Minibinder variants against 5-hydroxyisourate hydrolase

Target, 5-hydroxyisourate hydrolase from Pseudomonadota: MGLSTHVLDTMHGTPAGGMAVALFHVKKDANAGEQAVLVKRFTLDANGRNPDGLLYGHDELLAGRYRLSFDVRAYFLARGVALPEPAFLDVVHIDFGVAEPRQHYHVPLLVSPWSYSTYRGS

Starting minibinder, 70 residues: SNNMDLKKMTKAEATTQTRKNHQFVLDILMEDYRANKHLAGISEKEQEEMLQAIYEAMFKVFMAAWKKAQ

The site combined a stretch of target strands, carrying H6, L8 and L110, with loop residues such as T10, M11, H12 and W114. Helix 1 of the binder ran across both, with hydrophobic side chains lying between its polar contacts at N21 and D32. Helix 2 met target T10 and W114, while the binder's N-terminal loop rested on target M11, H12 and W114.

All structures and changes in binding described here were computed, and none was checked by experiment. Each mutant carried one swap in the binder and was compared with the baseline, meaning the best design up to that point.

F62I lowered predicted affinity. In the starting design, F62 on helix 2 lay against target W114, alongside binder V61 and A65. The mutant could not be placed on the target with confidence, so its contacts were unknown. A smaller, β-branched side chain may be a poor substitute for a flat ring next to tryptophan.

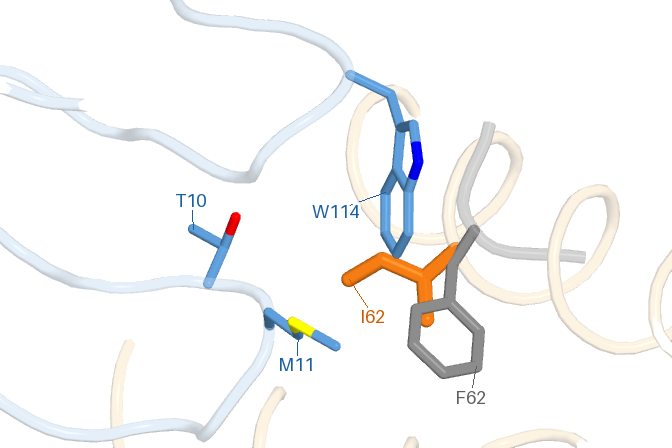
F62I with target T10, M11 and W114, showing the old side chain in gray, the new one in orange and target residues in blue. Each close-up shows one of several predicted models, with close polar atoms joined by dashes; some don't hold up in repeat predictions, and the text doesn't count them.

N3L gave a poorer predicted binder. N3, in the binder's N-terminal loop, had only grazed target R79, G80 and V81, and no reliable pose emerged with leucine there. Such marginal contacts did not explain the loss.

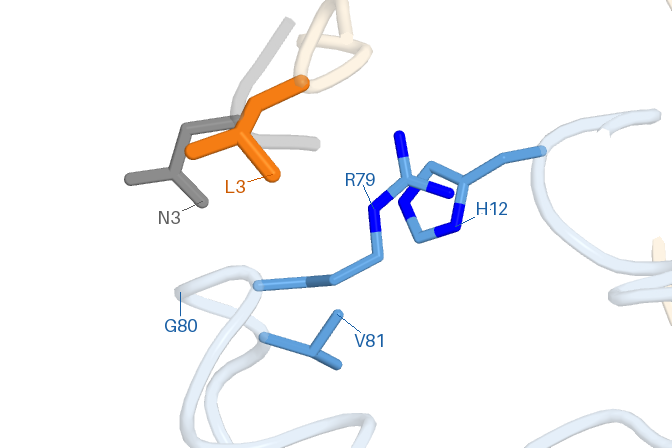
N3L with target H12, R79, G80 and V81.

H38Q left predicted binding about the same, and the baseline was kept. The helix 1 histidine had brushed target S122, whereas glutamine found no steady partner. Elsewhere, binder I54 came to rest against target Y119, with no evident net benefit.

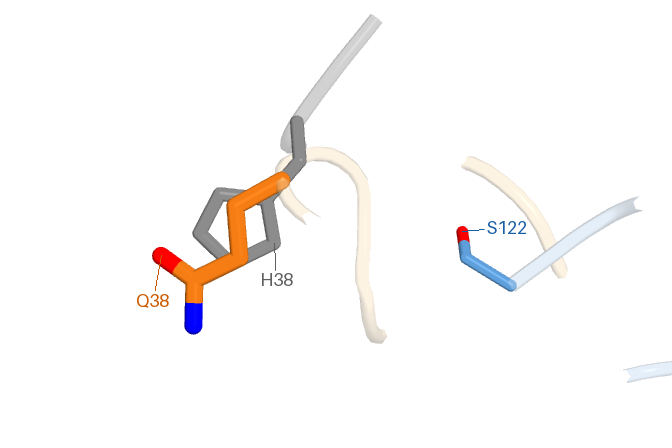
H38Q beside target S122.

With D32N, predicted affinity was essentially unchanged, and the swap was not adopted. Binder D32 had formed a hydrogen bond to target H6 and a salt bridge with target R49. Asparagine can still hydrogen bond but lacks the charge for a salt bridge. The charge may therefore have been dispensable in this background, although the mutant's pose was too uncertain to show what replaced those contacts.

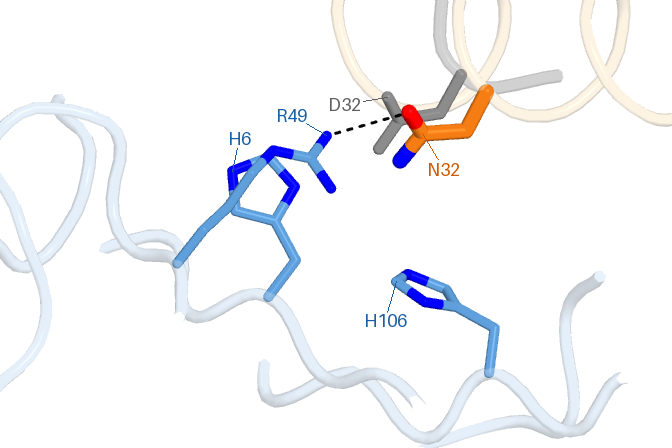
D32N with target H6, R49 and H106.

M4R was predicted to weaken binding. The binder's loop methionine had lain against target M11 and H12, and the arginine mutant had no dependable placement. Both side chains are long and flexible, so the cost plausibly came from bringing a charged group into a largely nonpolar contact.

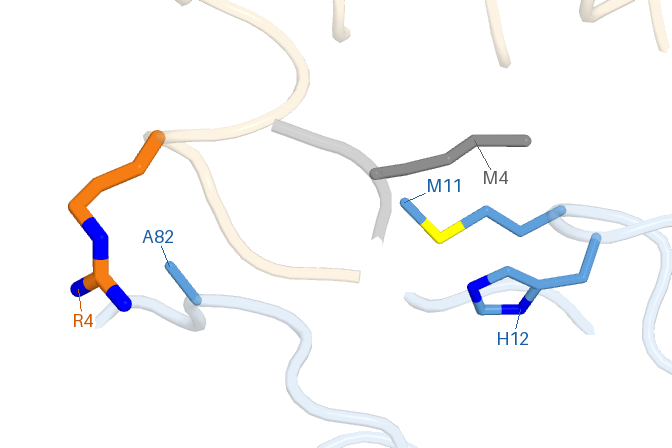
M4R, laid onto the earlier design's pose, with target M11, H12 and A82.

F62L reduced predicted binding. The swap removed the ring that had met target W114, and the resulting complex was too uncertain to interpret. Leucine is hydrophobic and has no β-branch, so its result, taken with that of isoleucine, pointed to the size or aromatic character of phenylalanine as the useful feature.

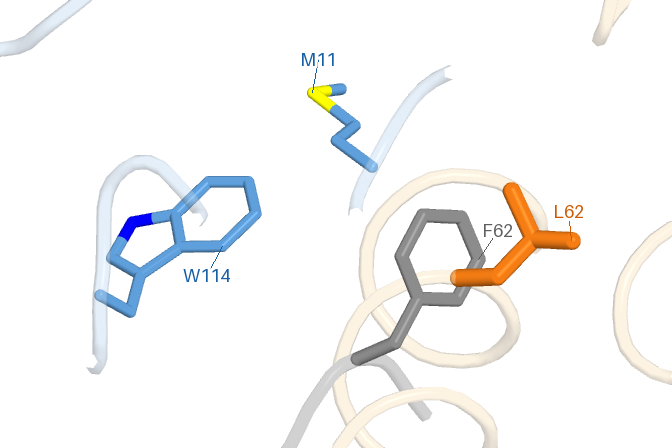
F62L with target M11 and W114.

The A65L mutant was expected to be a weaker binder. A65 on helix 2 had set its methyl group against target W114, and no trustworthy pose was found with leucine. The larger side chain may have crowded a tryptophan already flanked by binder L6, V61 and F62.

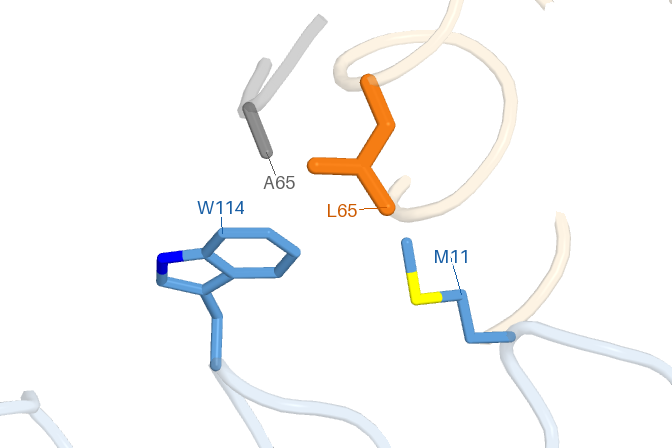
A65L with target M11 and W114.

Predicted affinity fell with N21Y. Binder N21 had hydrogen bonded to the backbone of target M11 while fitting against target H12 and G13. The mutant could not be positioned reliably, but a bulky tyrosine would probably struggle to reproduce a bond made by a short amide so close to the target's main chain.

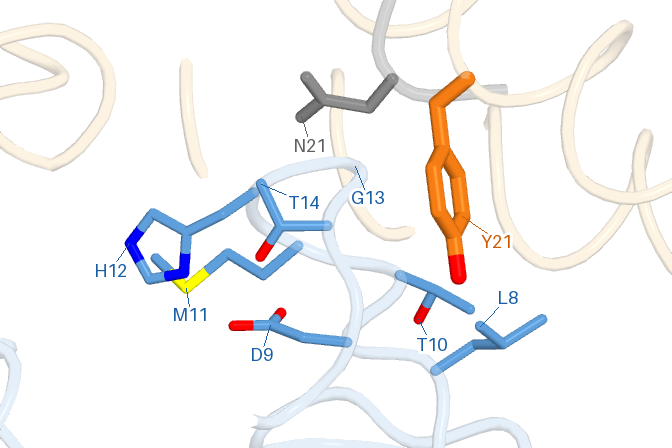
N21Y with target L8, D9, T10, M11, H12, G13 and T14.

F24A gave a far better predicted binder and became the baseline. On helix 1, phenylalanine had covered target G13, T14 and P15, whereas alanine touched only G13. New contacts appeared farther along the binder: N36 hydrogen bonded to the backbone of target S122, L39 met target H104, and I54 met target Y119. The ring may have propped the binder away from the surface, so that giving up some local contact let the rest settle more closely.

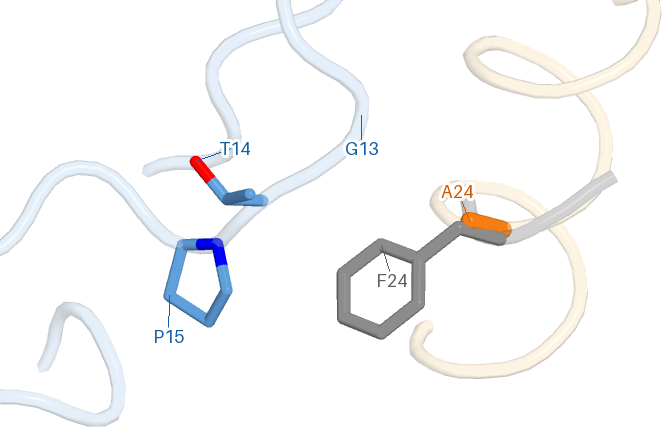
F24A with target G13, T14 and P15.

I54V, made on the F24A baseline, had little effect on predicted binding and was not retained. The helix 2 isoleucine had leaned on target Y119, while the shorter valine only skimmed target L110. That particular contact with the tyrosine seemed to contribute little.

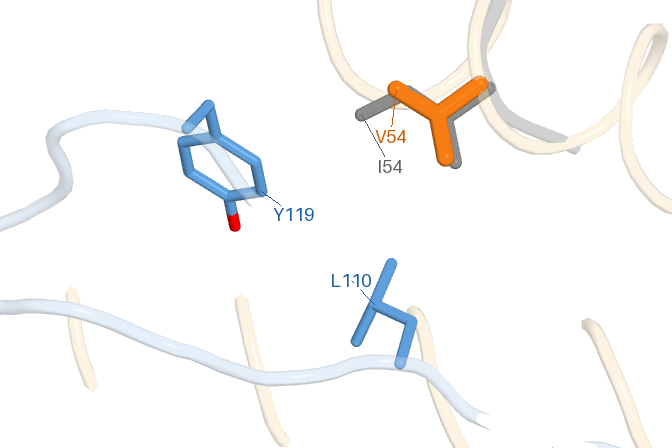
I54V with target L110 and Y119.

F62R caused a large fall in predicted affinity. Arginine gave up the packing against target W114 and made only glancing contact with target M11, and binder M4 also lost its hold on that methionine. A charged side chain appeared to suit this hydrophobic patch badly and to unsettle the packing nearby.

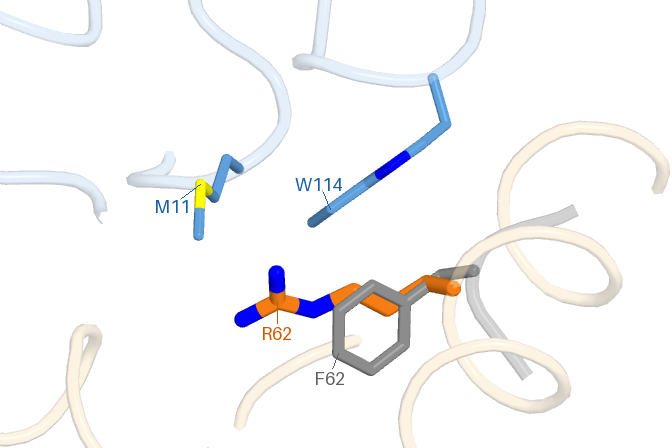
F62R with target M11 and W114.

N21L was predicted to weaken binding greatly. Leucine is close to asparagine in size, but its side chain cannot hydrogen bond to the backbone of target M11. No confident model of the complex was obtained. Since tyrosine had also fared poorly, the position probably needed both a compact shape and a well-placed polar group.

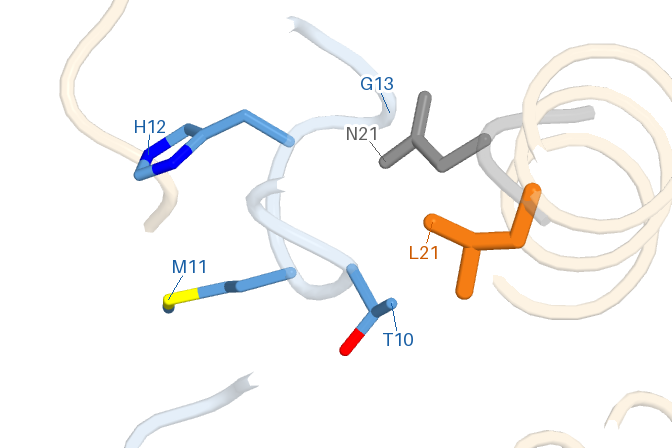
N21L with target T10, M11, H12 and G13.

L51S produced a much poorer predicted binder. L51 on helix 2 had only lightly touched target Y119, and serine made no lasting target contact. The effects spread, however. Binder V25 lost target L8, binder L29 lost target L110, and binder N36 lost its hydrogen bond to target S122, although binder I54 picked up target L110. Leucine may have supported the arrangement of the two helices, a role that its slight contact with the target would not reveal.

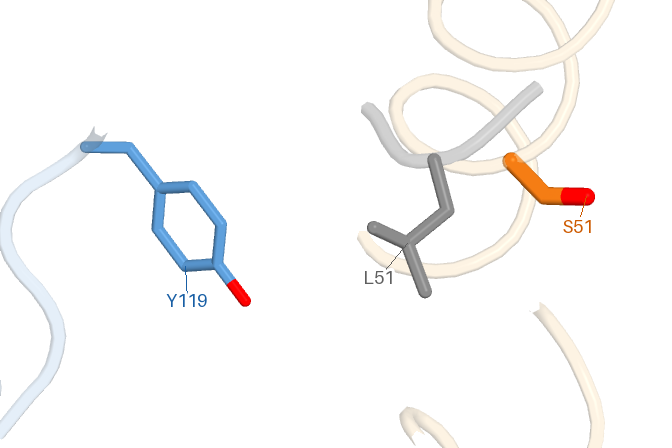
L51S beside target Y119.

With G41L, predicted affinity rose, and the baseline became F24A+G41L. The glycine, in the loop between the binder's helices, had no steady contact with the target, while leucine reached target R120. Binder V25 also gained target L110, and binder M58 gained target V111. Arginine has an aliphatic stretch below its charged tip, which may have given leucine a suitable surface for extending the interface.

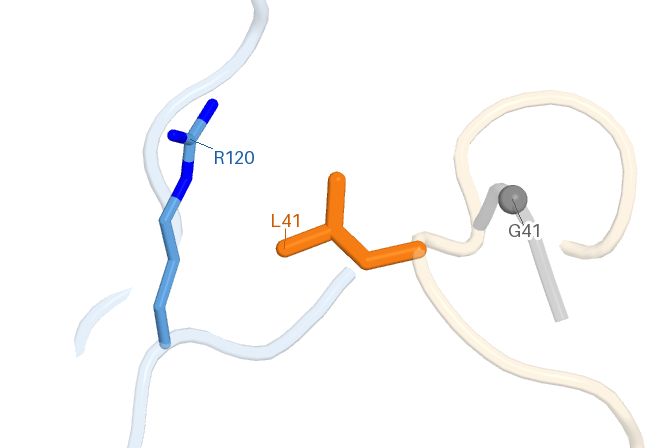
G41L beside target R120.

L29M made no appreciable difference to predicted binding, so leucine stayed. Methionine at this helix 1 position kept the contacts with target L8 and L110 and added target P108, but binder V25 lost target L110. The strand surface seemed to accept either hydrophobic side chain, with the packing simply redistributed.

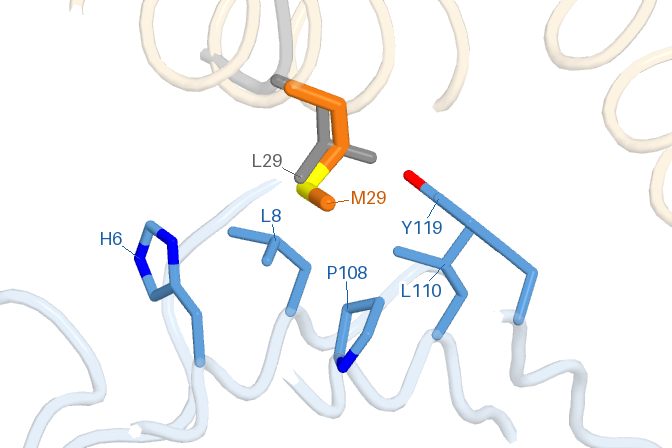
L29M with target H6, L8, P108, L110 and Y119.

F62K was expected to be a far weaker binder than the baseline. Lysine still lay against target W114 and even added a hydrogen bond to the backbone of target M11, so the contacts alone did not account for the drop. Losing the aromatic face and partly burying a charge probably cost more than the bond returned, in keeping with the other swaps at this position.

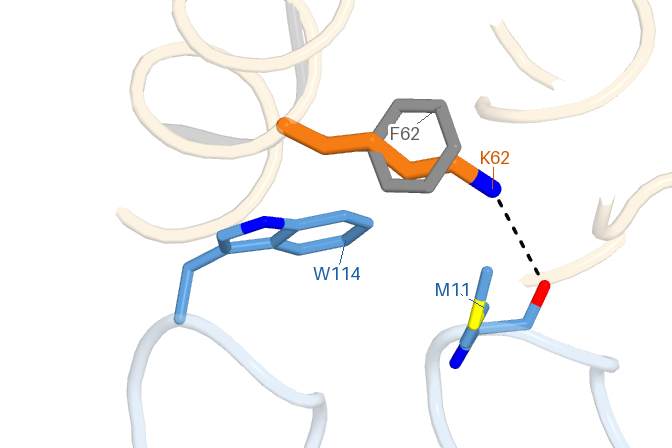
F62K with target M11 and W114.

Y55L greatly improved predicted binding and was carried forward. The helix 2 tyrosine had made no stable contact with the target, whereas leucine settled against target L110. Binder L41 also gained target S122, while binder N36 stopped packing against that serine. Binder N21 lost its packing on target M11 but kept the backbone hydrogen bond. A smaller, wholly nonpolar side chain probably fitted the hydrophobic strand surface better than the long, hydroxyl-tipped ring.

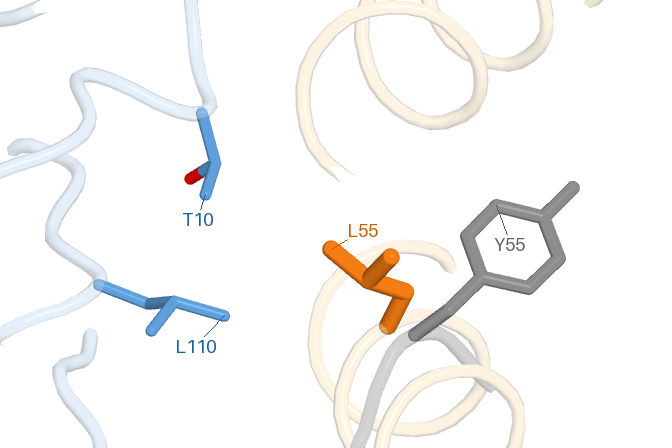
Y55L with target T10 and L110.

The best design overall was F24A+G41L+Y55L, a far better predicted binder than the start, with a confidently modelled interface. Its sequence was: SNNMDLKKMTKAEATTQTRKNHQAVLDILMEDYRANKHLALISEKEQEEMLQAILEAMFKVFMAAWKKAQ

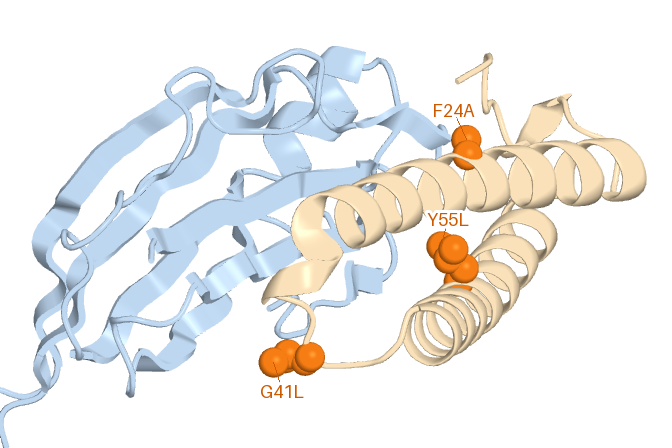
The whole final complex, with the target in pale blue, the binder in pale orange and the side chains changed by F24A+G41L+Y55L as orange spheres.

Taken together, the predictions favored aliphatic side chains over the target's L8, T10, L110 and V111, supplied by binder V25, I28, L29, L55 and M58. Leucine was strongly preferred to tyrosine at binder position 55, and methionine served about as well as leucine at 29. Around target W114, which binder L6 and V61 also touched, they favored phenylalanine at binder position 62 and a small alanine at 65. They also favored a small residue at 24, facing target G13, a leucine at 41 to reach target R120 and S122, and a leucine at 51 beside target Y119.

Among the polar contacts, the short amide of binder N21, bonded to the backbone of target M11, had the clearest support. Binder H22 bonded to the backbone of target T10 but was never varied, and binder D32 paired with target H6 and R49, though a need for its charge was not established. The features to avoid, on these predictions, were a large ring at binder position 24 or 55, extra bulk at 65, positive charge at 4 or 62, aliphatic substitutes at 62, leucine or tyrosine at 21, serine at 51 and leucine at 3.